Recognition of a YCII-related domain by an antibody Fv

A surface that mixes charged and nonpolar side chains poses a chemical problem: buried charges need partners to compensate for lost water, while nonpolar groups need a close fit. This site, on a YCII-related domain-containing protein from the Terrabacteria group, combined a largely helical, glutamate-rich stretch with a neighboring strand and loop. All structures, and all judgments of whether binding rose, fell or held steady, came from computation rather than measurement.

Target sequence: MKYLFLLYGTPLDEQSAEEQRETYTAYKAANEALAKAGVLIDCAPLQPVSASTTVQVRDGETLLTDGPAAEIKEHFGGYTLVECADLDEALRWAALMPAANGGSVEVRPLVPVEVPA

Starting Fv: VH: DVQLQESGPSLVKPSQTLSLTCSVTGDSISSYAWSWIRKFPGNRLEYMGYVNIRGSAYYNPSLKSRISITRDTSKNQYYLDLNSVTTEDTATYYCANDYFEYWGQGTLVTVSA VL: DIVLTQSPATLSVTPGNSVSLSCRASQSVSNRLHWYQQKSHESPRLLIKAASTRASGIPSRFSGSGSGTDFTLSINSVETEDFGMYFCQQGKSKNTTFGGGTKLEIK

Predicted complex (target, then binder):
Amino acid sequence: MKYLFLLYGTPLDEQSAEEQRETYTAYKAANEALAKAGVLIDCAPLQPVSASTTVQVRDGETLLTDGPAAEIKEHFGGYTLVECADLDEALRWAALMPAANGGSVEVRPLVPVEVPA
Amino acid sequence: DVQLQESGPSLVKPSQTLSLTCSVTGDSISSYAWSWIRKFPGNRLEYMGYVNIRGSAYYNPSLKSRISITRDTSKNQYYLDLNSVTTEDTATYYCANDYFEYWGQGTLVTVSA
Amino acid sequence: DIVLTQSPATLSVTPGNSVSLSCRASQSVSNRLHWYQQKSHESPRLLIKAASTRASGIPSRFSGSGSGTDFTLSINSVETEDFGMYFCQQGKSKNTTFGGGTKLEIK
Repeated sequence: MKYLFLLYGTPLDEQSAEEQRETYTAYKAANEALAKAGVLIDCAPLQPVSASTTVQVRDGETLLTDGPAAEIKEHFGGYTLVECADLDEALRWAALMPAANGGSVEVRPLVPVEVPA
Repeated sequence: DVQLQESGPSLVKPSQTLSLTCSVTGDSISSYAWSWIRKFPGNRLEYMGYVNIRGSAYYNPSLKSRISITRDTSKNQYYLDLNSVTTEDTATYYCANDYFEYWGQGTLVTVSA
Repeated sequence: DIVLTQSPATLSVTPGNSVSLSCRASQSVSNRLHWYQQKSHESPRLLIKAASTRASGIPSRFSGSGSGTDFTLSINSVETEDFGMYFCQQGKSKNTTFGGGTKLEIK
């Protein structure tokens, strides 16, 4: 079963240099643990929300808006995708993410879908 | 073993731009934030700012828009530019990593007419 | 900015005696207070990080204590190589600051 971890935390530009080093080191360690356990599919940090663009199509017109599609209560900073046995296992892995300690990790199971070739 | 080495001019005239290079060996500069610190005559240390792992910079507000810190990951170097210098900018300039565990040797820059 | 006040400005000691150096922060820095030694013509050297943790390779005669606003660096049985400047630095804020330093000199 695949689970997406949505990682919410303090934006990098609000952190001191020490905090940025601690955050990077902690994510490296957590991702290495997930990789060693064979559950890590993918992970990436995201650029700041200031680098985002929202695309909509309305009445056949493409609309481009700078910024995210929705107001985000906490800073959405990245994701981790895992495959493991069940939700209980996924929650144990999610608790290792640095975002769980100072922010939040939203764990969302994926719906299995067949992707056309 | 991480090592840092400052290079650049030792004498700069007032109103000019002070430009320094920090060369890093023993690790990739893309993995950490890197800082500039200066020490004035009389042993006062001032933090100047950093460039982070994404290439974004933070600057000490006291230096306002006079300062620029940038990097070149292909050369494993990062840079300090300080514009419109005065004699008050005479100091020993150090490069250092994010936790200030590693420091360069320091380079004395004198601003004099 | 967080102001760090170090005292005394100068401390004269006979080798073999023990000393304590003070650093006081204008607001809480929790444990994000670090200590450095700088000898003449040398770069600063990290001694103590996070108030009390000795950096790698630092002799056990150096120890740090405190949290919040009041911090102490202790040097037991000062050796001749210990003379020089000592600085505290806070890493709590993005605009990191240093104390004014304490000069440790031979009596």

Numbering is sequential along each chain, not an antibody scheme. Binder residues are marked heavy or light, and all others belong to the target. Each trial was built on and compared with the reference, the best design up to that point.

Trial 1 changed heavy Y to T at position 50, heavy Y to I at position 99 and light K to Y at position 94. Predicted affinity fell. Heavy Y50 had rested on A17 and hydrogen-bonded to Q20, heavy Y99 had lain against E18, R21 and E22 with a hydrogen bond to E22, and light K94 had met Q15 and the D13 backbone. The variant could not be placed reliably, so which of these contacts survived was unknown.

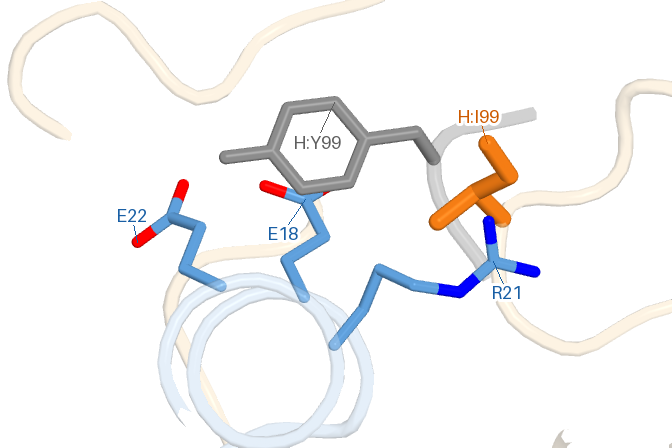
Heavy Y to I at position 99 beside E18, R21 and E22, with the old side chain gray, the new one orange and target residues blue. Only one of the repeated predictions is pictured each time, with dashes for its possible hydrogen bonds; the text goes by what most predictions agree on, which may be fewer bonds.

Trial 2 changed heavy Y to F at position 99, heavy E to D at position 101 and light G to S at position 91. The predicted effect was strongly negative, and no dependable binding geometry emerged. Phenylalanine lacks the hydroxyl that bonded to E22, aspartate shortens the side chain that paired with R21, and serine adds bulk where the backbone bonded to S16. Any of these might have contributed.

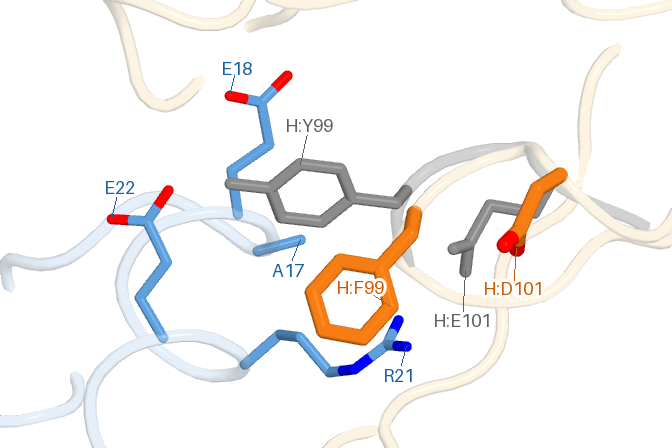
Heavy Y to F at position 99 and E to D at position 101, overlaid on the reference pose near A17, E18, R21 and E22.

Trial 3 made three light-chain replacements: H to Y at position 34, Q to N at position 89 and G to K at position 91. They were computed to be highly unfavorable, leaving the pose uncertain. Light H34 had hydrogen-bonded to E18, which light Q89 only grazed. Larger side chains at positions 34 and 91 may have crowded this glutamate.

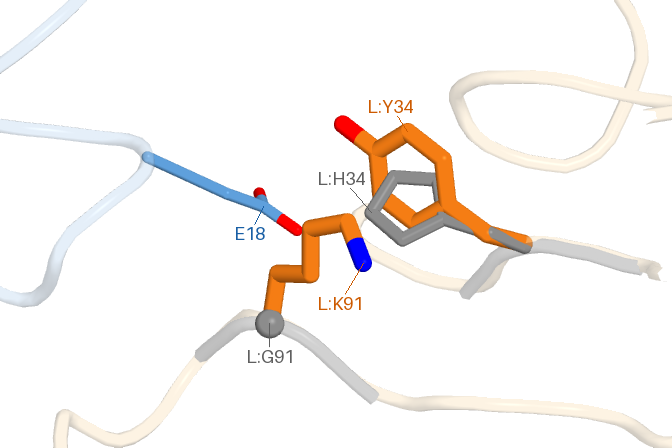
Light H to Y at position 34 and G to K at position 91, overlaid on the reference pose near E18.

Trial 4 changed heavy Y to W at position 32 and light R to F at position 32. Predicted affinity fell sharply, and the orientation was unresolved. Heavy Y32 had leaned on R21, while light R32 had formed salt bridges with E18 and E22. A neutral ring cannot balance those carboxylates, a plausible cost, though the bulkier tryptophan may also have mattered.

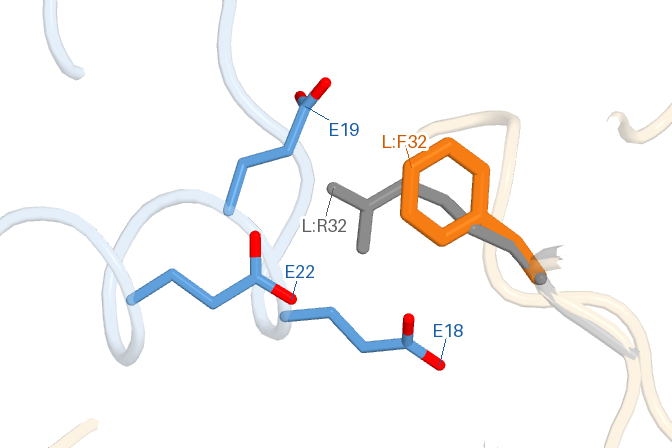
Light R to F at position 32, overlaid on the reference pose near E18, E19 and E22.

Trial 5 made three heavy-chain replacements: S to T at position 30, I to F at position 53 and R to I at position 54. The predicted effect was positive, and the variant became the reference. At position 53, isoleucine had packed only against Y24, whereas phenylalanine also reached L12 and P45. At position 54, arginine had contacted L12 and bonded to the L46 backbone; isoleucine nestled against L12, P45 and Q47, and its own backbone bonded to Q47. Heavy T30 brushed Y24, and heavy Y32 gained packing there. Fuller burial of the nonpolar patch probably helped, although no replacement could be credited alone.

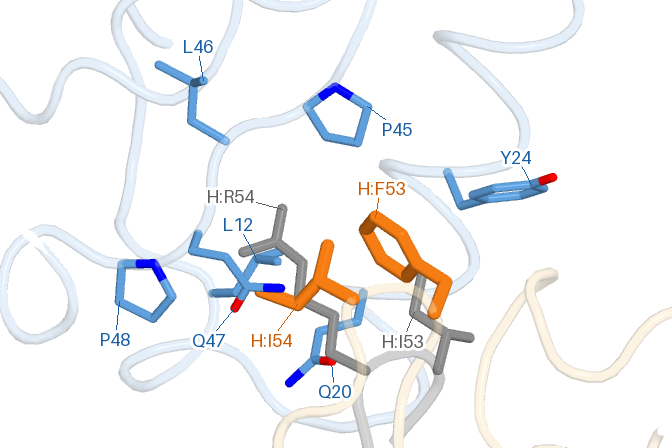
Heavy I to F at position 53 and R to I at position 54 among L12, Y24, P45 and Q47.

Trial 6 changed heavy A to V at position 33 and light T to V at position 96. Predicted affinity rose, and both were carried into the new reference. The alanine had made no lasting contact, but heavy V33 fitted against A17 and Q20, suggesting that its branched side chain filled a small gap. Light position 96 had no stable target contact before or after, though an indirect contribution remained possible.

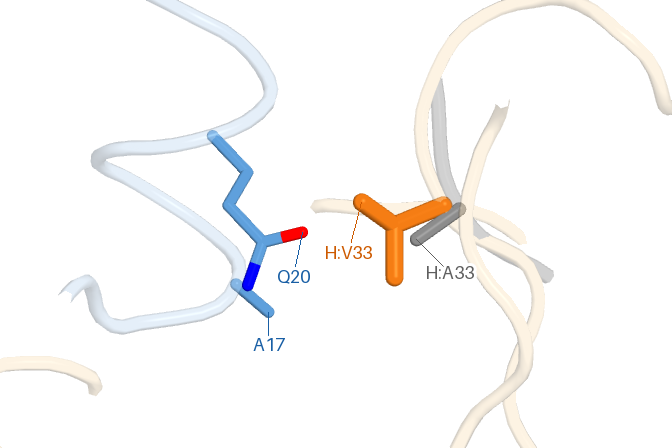
Heavy A to V at position 33 beside A17 and Q20.

Trial 7 made three heavy-chain replacements: S to V at position 31, V to R at position 33 and F to L at position 53. These were predicted to destabilize the complex severely, and no trustworthy arrangement was found. Valine cannot supply the hydrogen bond from heavy S31 to Y24, and leucine offers L12 and Y24 less surface than phenylalanine. The long, charged arginine may also have been too large for the space beside A17 and Q20.

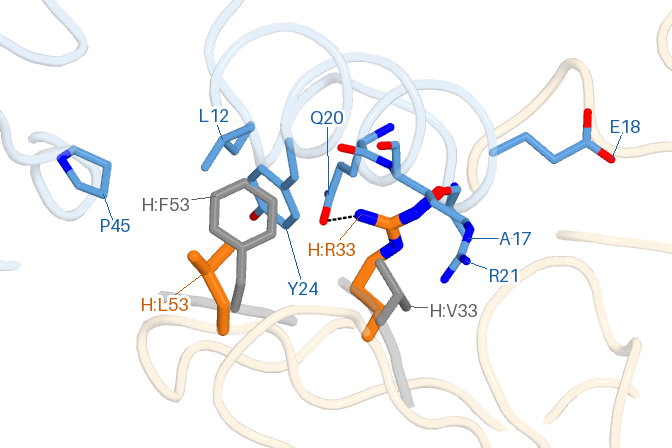
Heavy V to R at position 33 and F to L at position 53 near L12, A17, Q20 and Y24.

Trial 8 changed heavy E to D at position 101 and light S to G at position 30. The predicted effect was neutral, so the reference stood. Neither position engaged the target consistently, before or after. The original salt bridge from heavy E101 to R21 was already absent in this reference, which probably explained the tolerance.

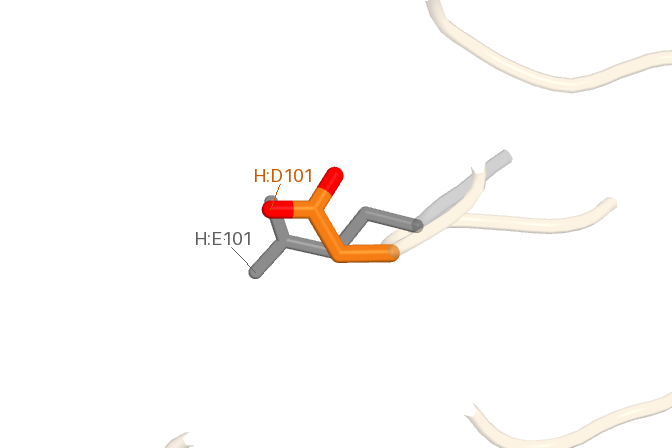
Heavy E to D at position 101, with no target residue close enough to draw.

Trial 9 changed heavy F to L at position 53 and heavy Y to F at position 99. The pair was computed to be unfavorable. Heavy L53 kept Y24 but lost L12, and heavy F99 kept its packing on E18 and R21 without the bond to E22. Heavy S31 also lost its bond to Y24, and heavy I54 its contact with P45. These conservative replacements apparently loosened both the nonpolar and polar regions.

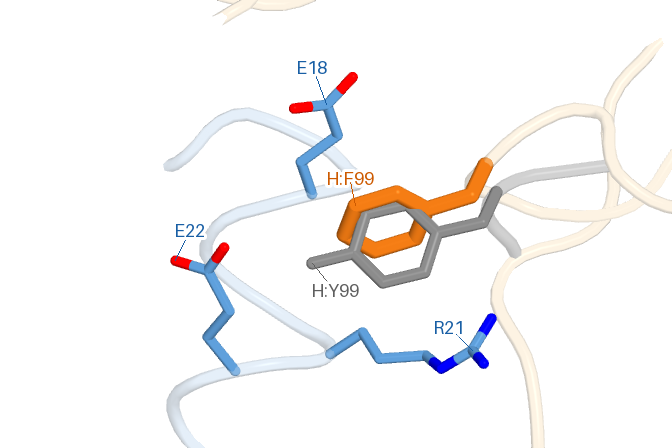
Heavy Y to F at position 99 beside E18, R21 and E22.

Trial 10 changed heavy F to L at position 53, heavy S to E at position 56 and light G to S at position 91. Predicted affinity fell steeply, with no well-defined pose. Besides losing the ring against L12 and Y24, the variant put a charge where heavy S56 had skimmed the uncharged Q47 and P48, and added a side chain near S16. Their separate effects could not be distinguished.

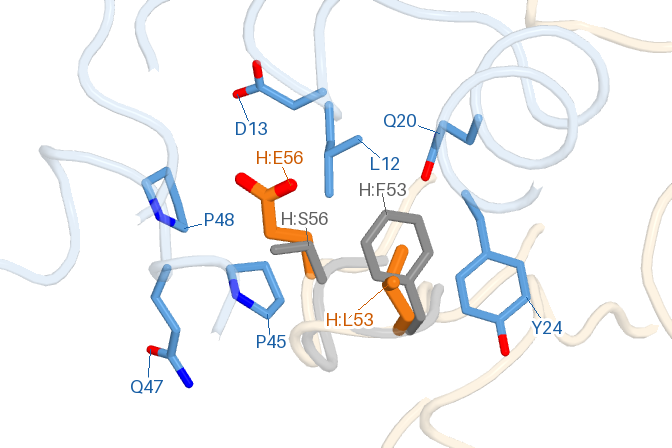
Heavy F to L at position 53 and S to E at position 56 near L12, Y24, Q47 and P48.

Trial 11 changed heavy Y to V at position 32 and light S to D at position 93. The predicted effect was negative. Heavy V32 still met R21 and Y24, and light D93, like the serine, only grazed S16. Heavy F53 gained contact with Q20, but heavy S31 lost its bond to Y24 and light K94 its packing on Q15. The cost may therefore have arisen through neighboring residues.

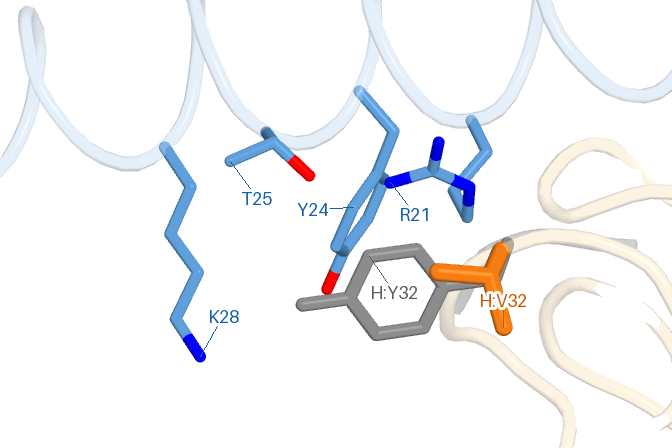
Heavy Y to V at position 32 beside R21, Y24, T25 and K28.

Trial 12 changed heavy D to Y at position 98 and light K to R at position 94. Predicted affinity was essentially unchanged, and neither was retained. Heavy Y98 gave up the salt bridge to R21 but packed against A17, E18 and R21 and bonded to E18. Light R94 preserved the bond to the D13 backbone and added one to that of Q15. Elsewhere, heavy Y50 and light R32 gained packing, while heavy Y99 lost its bond to E22 and light H34 its packing on E18. Gains and losses seemed to cancel.

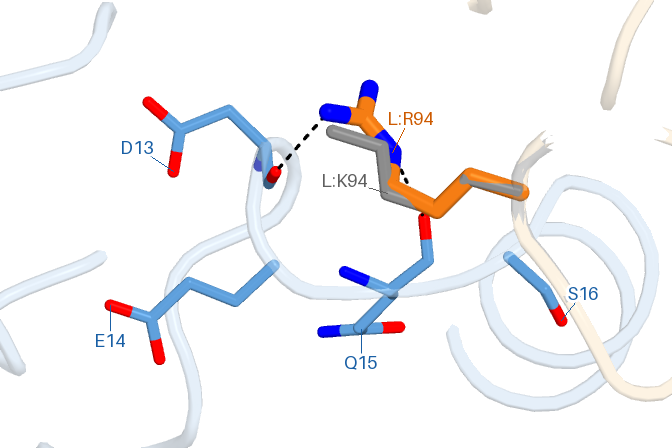
Light K to R at position 94 beside D13, E14, Q15 and S16.

Trial 13 changed heavy F to L at position 53, heavy Y to F at position 99 and light K to T at position 94. The combination was computed to be strongly unfavorable. Heavy L53 held both L12 and Y24 this time, and heavy F99 again lacked the bond to E22. Light T94 lost the D13 backbone bond and only brushed E14, Q15 and S16. Because this replacement alone distinguished the variant from the milder trial 9, the reach or charge of lysine appeared important.

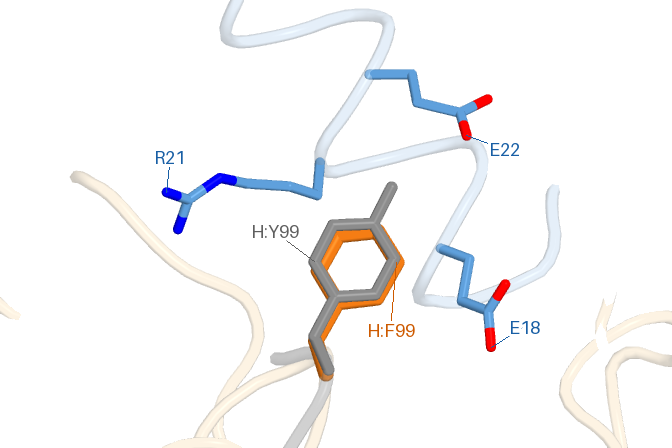
Heavy Y to F at position 99 with E18, R21 and E22.

Trial 14 changed heavy I to Y at position 54, heavy Y to E at position 99 and light R to I at position 32. The predicted effect was markedly negative, and the complex could not be modelled with confidence. Adding a carboxylate near E18 and E22 while removing their arginine partner probably caused repulsion. Tyrosine may also have fitted poorly among L12, P45 and Q47.

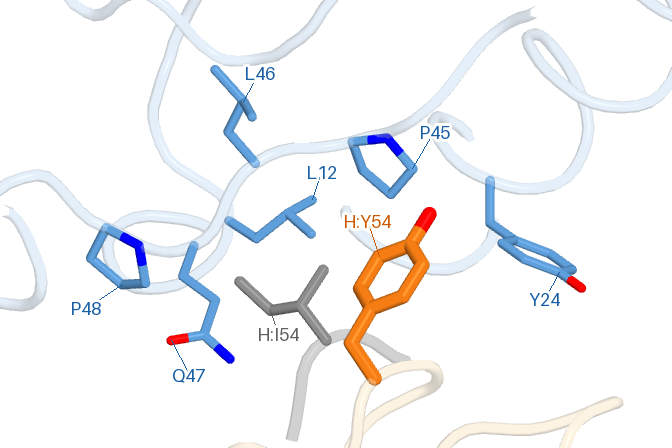
Heavy I to Y at position 54 near L12, P45 and Q47.

Trial 15 changed heavy I to R at position 54 and light K to T at position 94. These were predicted to destabilize the complex greatly. The restored arginine contacted L12 and G77 and bonded to the L46 and G77 backbones, but surrendered P45 and Q47. Light T94 again failed to bond to D13. The new hydrogen bonds apparently could not offset the combined losses.

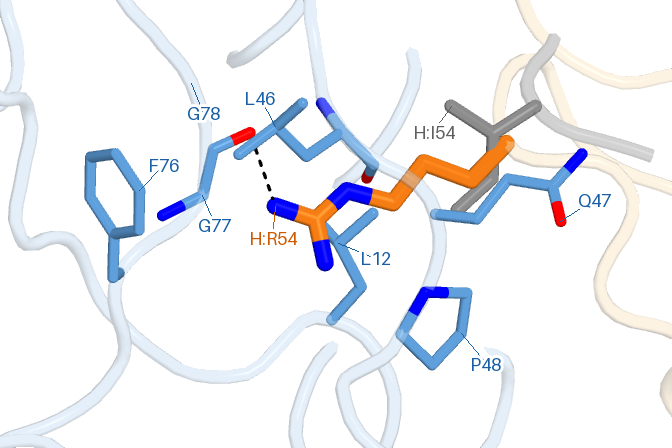
Heavy I to R at position 54 near L12, L46, Q47 and G77.

Trial 16 changed heavy Y to Q at position 32, heavy D to S at position 98 and light G to Q at position 91. Predicted affinity fell. Light Q91 kept the backbone bond to S16 and added packing and hydrogen bonds with E18, so a larger residue could be accommodated there. However, heavy Q32 lost Y24 and heavy S98 lost the salt bridge to R21. Heavy S31 and F53 shifted toward R21, giving up the Y24 bond and L12 contact respectively, and heavy Y50 left A17. This rearrangement probably outweighed the gains.

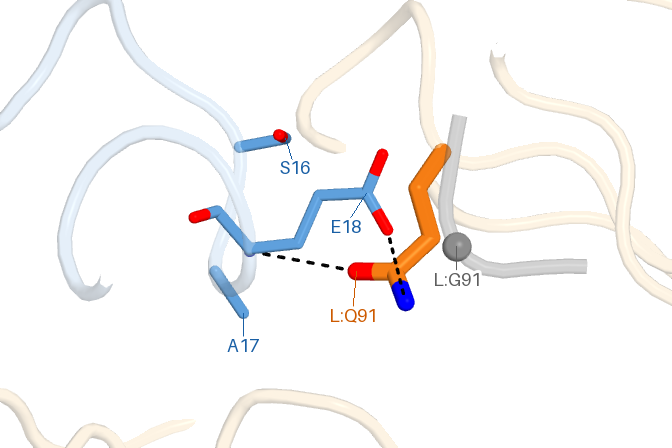
Light G to Q at position 91 beside S16, A17 and E18.

The best design overall came from trial 6, carrying heavy T30, V33, F53 and I54 and light V96. Its predicted affinity was far above that of the start, although the modelled interface was only moderately certain.

Final Fv: VH: DVQLQESGPSLVKPSQTLSLTCSVTGDSITSYVWSWIRKFPGNRLEYMGYVNFIGSAYYNPSLKSRISITRDTSKNQYYLDLNSVTTEDTATYYCANDYFEYWGQGTLVTVSA VL: DIVLTQSPATLSVTPGNSVSLSCRASQSVSNRLHWYQQKSHESPRLLIKAASTRASGIPSRFSGSGSGTDFTLSINSVETEDFGMYFCQQGKSKNVTFGGGTKLEIK

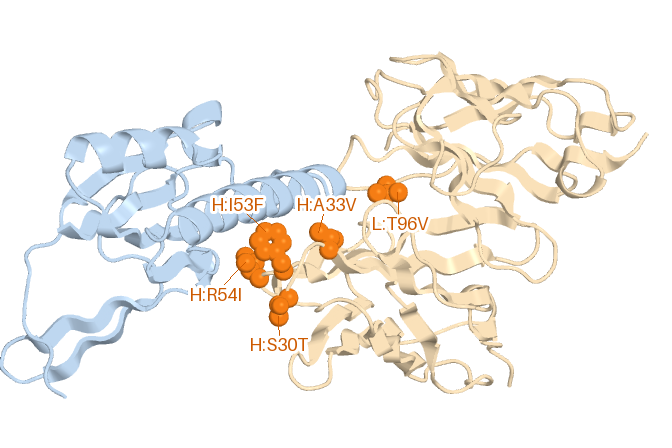
The final complex, with the target pale blue, the binder pale orange and side chains that differ from the start as orange spheres.

The predictions favored nonpolar cover for L12, Y24 and P45, supplied by an aromatic residue at heavy 53 and a branched aliphatic one at heavy 54, along with a compact hydrophobe at heavy 33 against A17 and Q20. Around these, heavy S31 and Y32 held Y24, and heavy Y50 and N52 bonded to Q20. The acidic E18 and E22 were matched by the cation of light R32 and the hydrogen-bonding groups of light H34 and heavy Y99. Heavy D98 paired with R21, though tyrosine was tolerated in one combination. Light 94 favored a long, basic side chain reaching the D13 backbone, and no variant replacing light G91 improved on the reference.

The predictions argued against removing positive charge or adding negative charge near the glutamates, placing arginine at heavy 33 or 54, and shrinking the aromatic residues at heavy 32, 50, 53 and 99. Since replacements were always made in groups, these preferences remain inferences.